Engineer: The target is a bacterial nuclear transport factor 2 family protein: MKAEELAKAWIEGWNAGRPDEIPLAENFVHKSPFGEVRGRSKYLEWVKPLAAENVTDLRVQRLMGSDQEAVIHFIMMTPNGPVDCCDWVVCNDGQISAIHSFYDASGLDTSG

The starting nanobody, numbered sequentially rather than by an antibody scheme, is: EVQLVESGGGLVQAGGSLRLSCVASGISLRRAQLAWYRQPPGNERDWVATILGILTAHADSVKGRFTVSRDNAKNTLYLQMNSLEPEDTATYYCWDILREIWGQGTLVTVSS

Predicted complex (target, then binder):
Amino acid sequence: MKAEELAKAWIEGWNAGRPDEIPLAENFVHKSPFGEVRGRSKYLEWVKPLAAENVTDLRVQRLMGSDQEAVIHFIMMTPNGPVDCCDWVVCNDGQISAIHSFYDASGLDTSG
Amino acid sequence: EVQLVESGGGLVQAGGSLRLSCVASGISLRRAQLAWYRQPPGNERDWVATILGILTAHADSVKGRFTVSRDNAKNTLYLQMNSLEPEDTATYYCWDILREIWGQGTLVTVSS
Repeated sequence: MKAEELAKAWIEGWNAGRPDEIPLAENFVHKSPFGEVRGRSKYLEWVKPLAAENVTDLRVQRLMGSDQEAVIHFIMMTPNGPVDCCDWVVCNDGQISAIHSFYDASGLDTSG
Repeated sequence: EVQLVESGGGLVQAGGSLRLSCVASGISLRRAQLAWYRQPPGNERDWVATILGILTAHADSVKGRFTVSRDNAKNTLYLQMNSLEPEDTATYYCWDILREIWGQGTLVTVSS
């Protein structure tokens, strides 16, 4: 799979509530405003309970990429309103090896 | 250095309520991914609840009774525990997944 197809699979897996079906490399790295998680197993252990309990609605706006990297802009629909997100997707051997997620976390209930 | 300090445990009768706190220092909660775990006497640690941004997830055994929340201004994670049962007796721990740091724990004892 090329990076654009894998970027779509990333969004579709989350929207289906099945992040464990996304083709993630064993050494997958996820980086976001919350920090960095290393390892497919550790990442899935962290996110699967959230995916099971929350409805995920990611609406793709724009996607651009090459054979090995893609950038996907999507809107994440939340109870506090929509959040613009941009994920940089790095791929190797038909699997996603890294995601770097960019978004303004200030729109996600800052109660303070 | 990052430290997590739990408090709010104690002895409570079945049907009662407690609110646990986990105060973080050395890091902002906005950049932390925290969870509650519990260790019943003589047993392994079990996942209780996770919070990521505005998203939460709870173990099936506590759904509807426990609520995880946070206050970014106080740099504090909370666990509101209602309708407590003797089976909820455990030491409760705050866990930072990204740094793999545990707090020291706070004991909750629920008597019948």

Analyst: All structures and outcomes here are computed, with each effect inferred by comparing predicted interfaces, not measured.

Engineer: The binder's Q33, in CDR1, hydrogen-bonds to and rests against target W46. If we introduce Q33R, should we expect the binder to improve?

Analyst: Yes, improvement is expected, and this variant becomes the incumbent. Arginine hydrogen-bonds to the target's H30, S32 and F34 backbone while lying against F34, V37 and W46. Its length and multiple donors probably reach partners glutamine cannot. Binder R31 also gains a salt bridge to target D109.

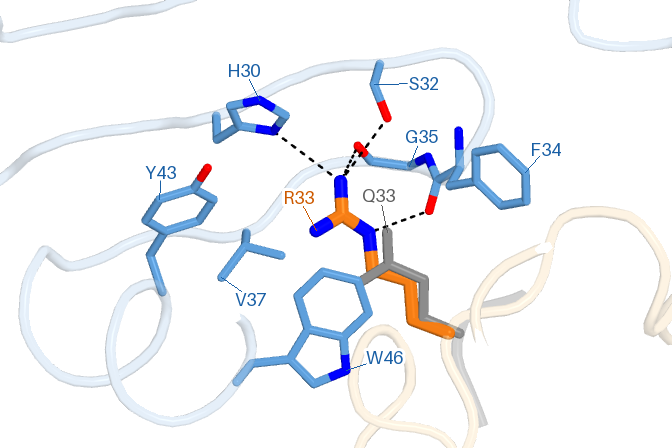
Q33R beside target H30, S32, F34 and W46, with the old side chain gray, the new one orange and target residues blue. Only one of the repeated predictions is pictured each time, with dashes for its possible hydrogen bonds; some don't hold up in repeat predictions, and the text doesn't count them.

Engineer: In CDR2, binder L55 touches target N54. Might the L55I variant be expected to bind more poorly?

Analyst: No, predicted binding is similar, so the incumbent stays. Isoleucine keeps N54 and adds target L50, while binder L52 loses target W46. These similarly sized side chains seem to trade contacts evenly.

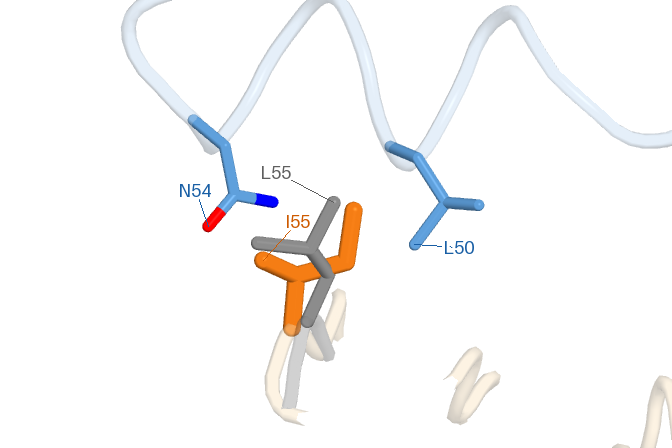
L55I with target L50 and N54.

Engineer: Binder T56, also in CDR2, makes a backbone hydrogen bond to target N54. Can T56I be regarded as beneficial?

Analyst: No, it is predicted to be strongly detrimental. The backbone bond survives, and contacts elsewhere shuffle, with binder I54 exchanging target N80 for T78. These shifts do not explain so large a decline.

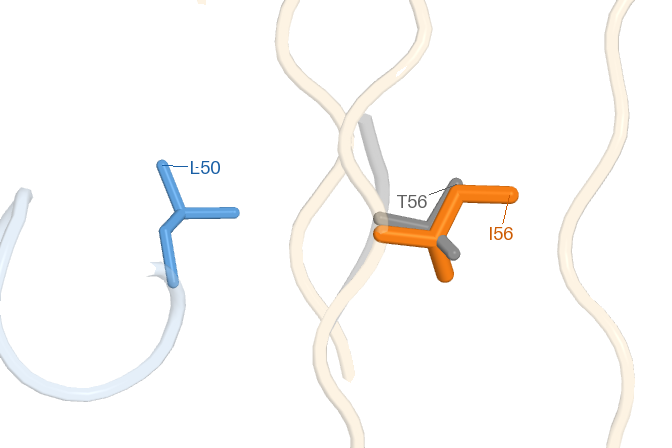
T56I near target L50.

Engineer: The binder's CDR1 residue R31 lies against target P33, F34 and A105, hydrogen-bonds to the A105 backbone and pairs with D109. Should we expect R31N to improve things?

Analyst: No, expect a decline. Asparagine only grazes target P33, F34 and G35. It is probably too short to replace arginine and cannot form the salt bridge, although binder N72 picks up a hydrogen bond to D109.

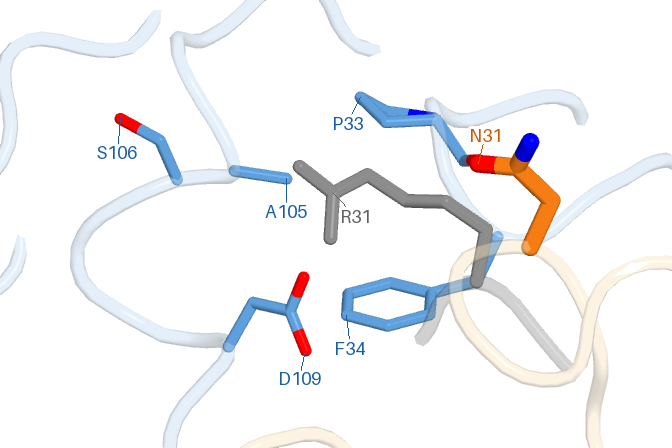
R31N with target P33, F34, A105 and D109.

Engineer: Binder G53, in CDR2, just brushes target F34 and L108. Might G53D weaken binding?

Analyst: Yes, much poorer binding is expected. Aspartate meets L108, but binder R33 loses its hold on target F34, and binder R31 its packing against target A105. A charge beside these hydrophobic residues may be costly, or the loop may need glycine's flexibility.

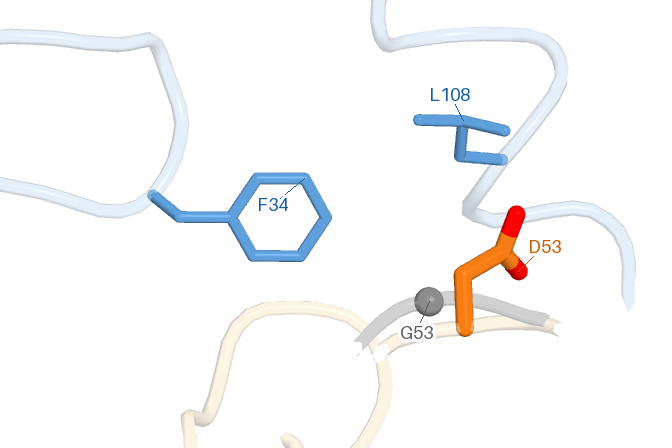
G53D with target F34 and L108.

Engineer: In CDR3, binder L98 sits against target G35. Is L98W beneficial for engaging the target?

Analyst: No, it is predicted to be inconsequential, so we keep leucine. Tryptophan touches target G35 and E36, and binder I97 gains target V37. The larger ring apparently fits without finding a pocket worth filling.

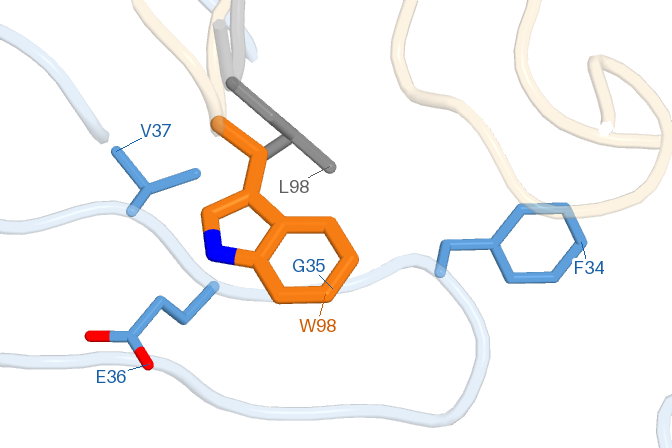
L98W with target F34, G35, E36 and V37.

Engineer: The binder's I54, in CDR2, contacts target P79, N80, L108 and T110. If we introduce I54T, should the binder improve?

Analyst: No, a decline is expected. Threonine retains only T110. Being smaller and more polar, it likely cannot cover the nonpolar surfaces of P79 and L108.

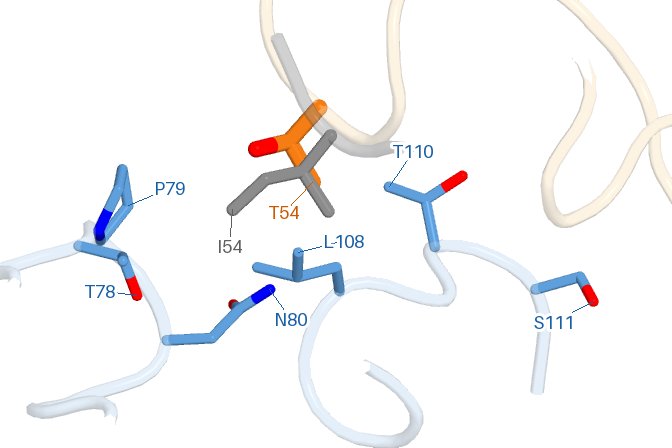
I54T with target P79, N80, L108 and T110.

Engineer: Binder E100, in CDR3, forms a salt bridge with target K42. Might the E100Q variant bind more poorly?

Analyst: Yes, poorer binding is expected. Glutamine makes only glancing contact with K42, and binder L52 and I54 lose target W46 and T110, respectively. Since glutamine has nearly glutamate's shape, the missing charge is the likely cause.

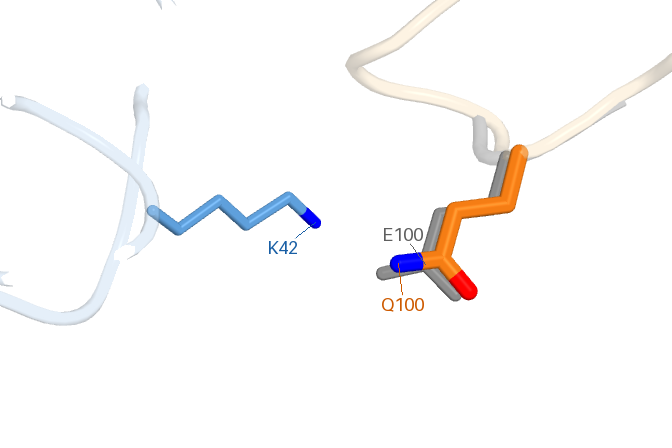
E100Q with target K42.

Engineer: Binder R33 hydrogen-bonds to the target's H30, S32 and F34 backbone, and touches F34, V37 and W46. Can R33E be considered beneficial?

Analyst: No, it is predicted to be very detrimental. Glutamate engages only W46, as the original glutamine did, and binder R31 loses target A105 and D109. The site seems to favor a long, positive hydrogen-bond donor over either shorter residue.

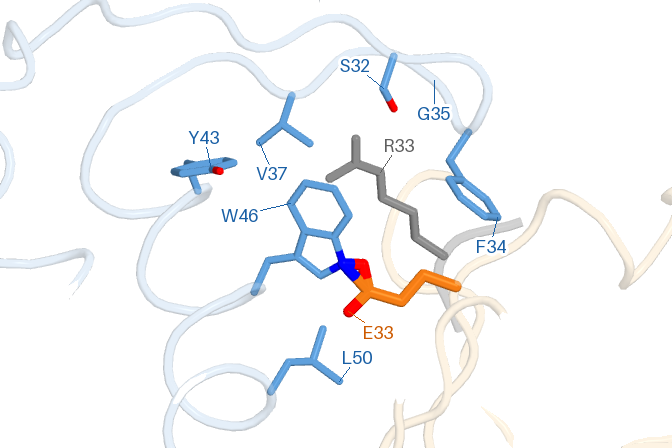
R33E with target S32, F34, V37 and W46.

Engineer: Returning to binder E100 and its salt bridge with target K42, should we expect a gain from E100K?

Analyst: No, expect a steep decline. Lysine puts a positive charge close to K42, and binder R31 again loses target A105 and D109. Neutralizing this position hurts and reversing its charge hurts more, which suggests attraction giving way to repulsion.

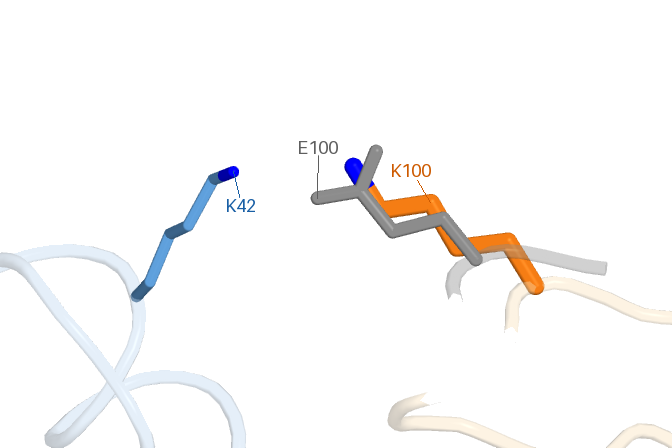
E100K with target K42.

Engineer: Binder R31 contacts target P33, F34 and A105 and pairs with D109. Might R31K be expected to weaken binding?

Analyst: Yes, weaker binding is predicted. Like asparagine, lysine merely skims target P33, F34 and G35, while binder N72 bonds to D109. Positive charge alone seems insufficient: arginine's broad guanidinium group probably lets it engage both D109 and the A105 backbone.

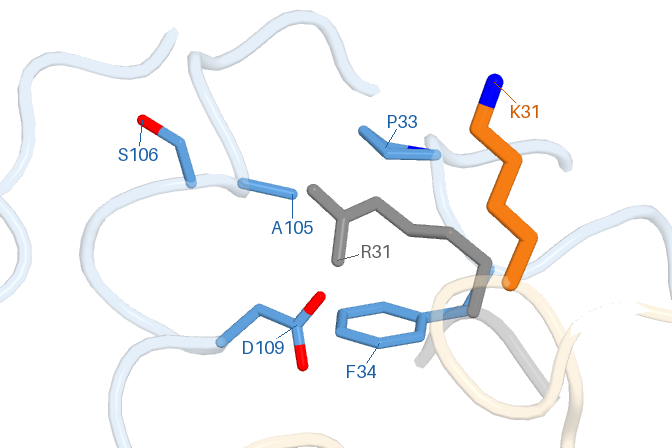
R31K with target P33, F34, A105 and D109.

Engineer: The binder's I97, in CDR3, rests on target K42 and W46. Can I97F be regarded as beneficial?

Analyst: Yes, it is predicted to be highly beneficial, and it joins Q33R in the new incumbent. Phenylalanine keeps both contacts and adds target V37, which binder L98 now also touches, though binder R33 stops packing against target F34. The ring probably fills the space among valine, tryptophan and the lysine's hydrocarbon stem more completely.

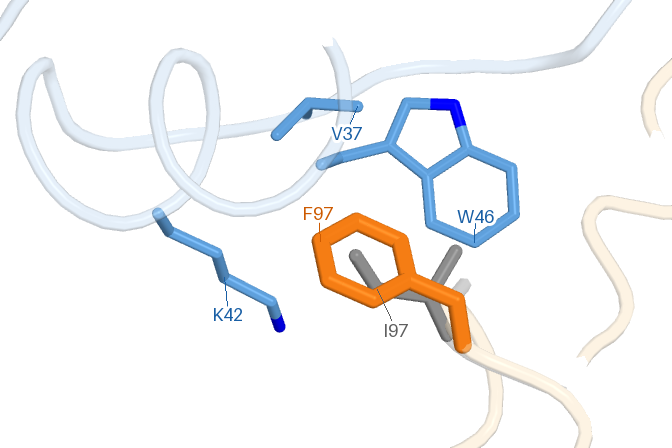
I97F with target V37, K42 and W46.

Engineer: In this incumbent, binder R31 touches target F34 and A105, bonds to the A105 backbone and pairs with D109. If we introduce R31K here, should we expect improvement?

Analyst: No, expect a large decline. Lysine hardly reaches target P33 and F34, both polar links disappear, and binder L52 loses target W46. The better CDR3 packing apparently does not make this arginine dispensable.

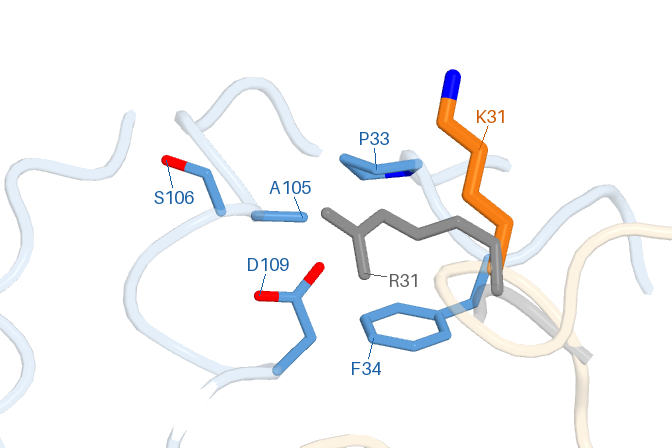
R31K in the F97 background, with target P33, F34, A105 and D109.

Engineer: Binder L34, in CDR1, has only marginal contact with target W46. Might the L34Y variant bind more poorly?

Analyst: Yes, poorer binding is expected. Tyrosine gets no better purchase on W46. Binder R30 and R31 gain contacts with target D109, but binder R31 and R33 lose their hydrogen bonds to the target backbone at A105 and F34. The added bulk may displace CDR1.

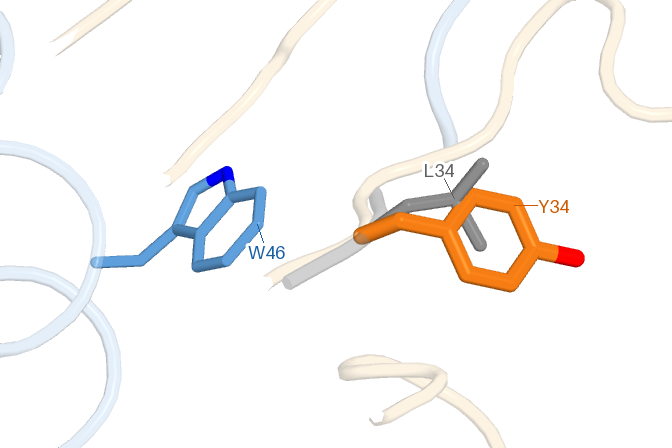
L34Y with target W46.

Engineer: Binder T56 still has its backbone hydrogen bond to target N54. Is T56P beneficial for engagement?

Analyst: No, it makes no meaningful predicted difference, and threonine stays. Proline preserves the bond, while at target E53, binder H58 gains a hydrogen bond and binder K63 loses a salt bridge. Threonine's hydroxyl thus seems unnecessary, leaving isoleucine's poor showing unexplained.

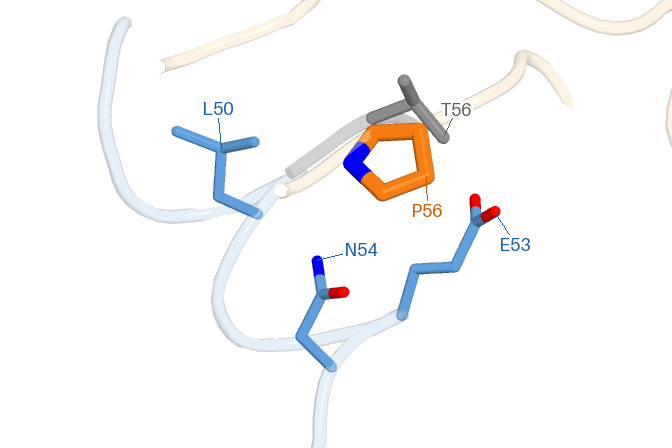
T56P with target L50, E53 and N54.

Engineer: The binder's A32, in CDR1, lightly touches target F34. Should we expect A32W to improve the binder?

Analyst: No, expect a sharp decline. Tryptophan finds no stable contact with the target, and the flanking binder arginines lose their hydrogen bonds to the target backbone at A105 and F34. As with L34Y, a bulky residue probably disturbs the loop that positions them.

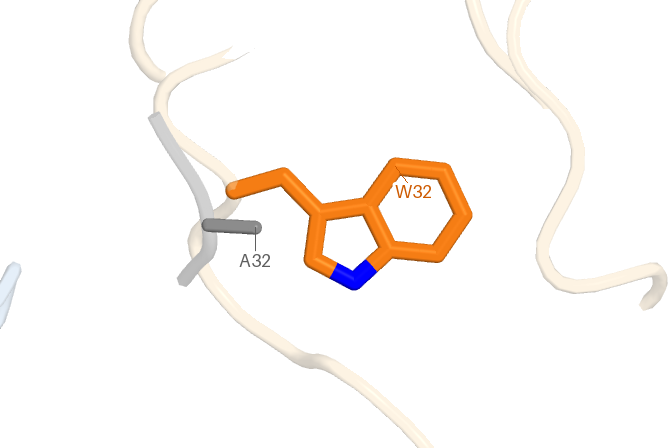
Close-up of A32W, with no target residue near enough to be drawn.

Engineer: Binder L55 lies against target N54. Might L55F be expected to bind more poorly?

Analyst: No, it is predicted to bind better and becomes the incumbent. Phenylalanine keeps N54 and extends to target T78 and L108. Its longer, flat side chain likely spans a surface that neither leucine nor isoleucine reaches.

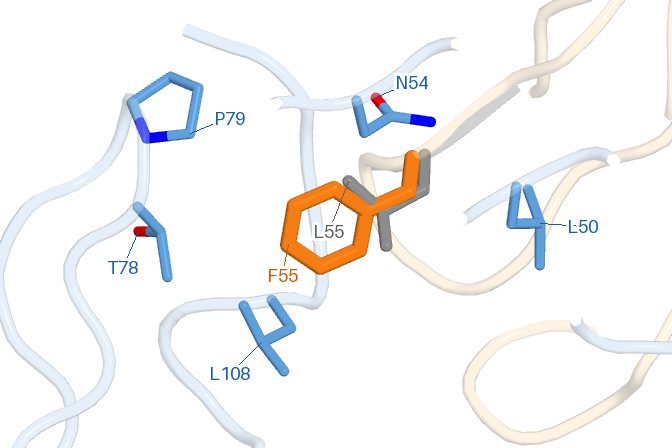
L55F with target N54, T78 and L108.

Engineer: Which design comes out best overall?

Analyst: The one carrying Q33R, I97F and L55F, which is predicted to bind far better than the start, with a confidently modelled interface: EVQLVESGGGLVQAGGSLRLSCVASGISLRRARLAWYRQPPGNERDWVATILGIFTAHADSVKGRFTVSRDNAKNTLYLQMNSLEPEDTATYYCWDFLREIWGQGTLVTVSS

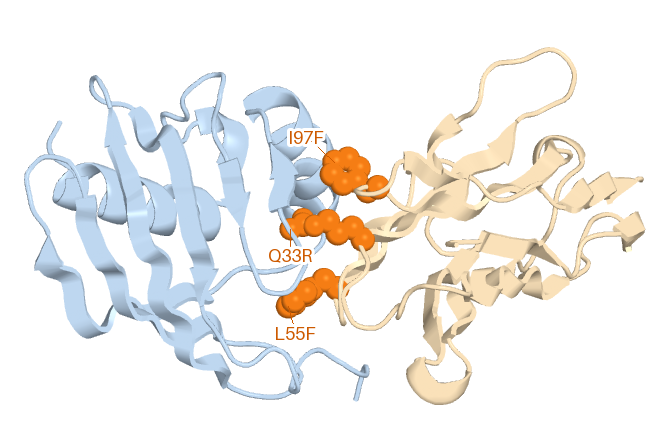
The final complex, with the target pale blue, the binder pale orange and side chains that differ from the start as orange spheres.

Engineer: What does this target want from a binder?

Analyst: The predictions favor arginine at binder positions 31 and 33, the first reaching target A105 and D109, the second lying across target F34, V37 and W46 and bonding to the F34 backbone. They favor a negative charge at binder 100, opposite target K42. They also reward hydrophobic coverage: phenylalanine at binder 97 against target V37, K42 and W46, phenylalanine at 55 against target N54, T78 and L108, and isoleucine at 54 against target P79 and L108.

Extra size appears useful only where it meets more target surface, and even then tryptophan at binder 98 brings no predicted gain. The predictions argue against bulky aromatics at binder 32 and 34, aspartate in place of glycine at 53, threonine at 54, isoleucine at 56, a neutral or positive residue at 100, and replacing either arginine, even with lysine at 31.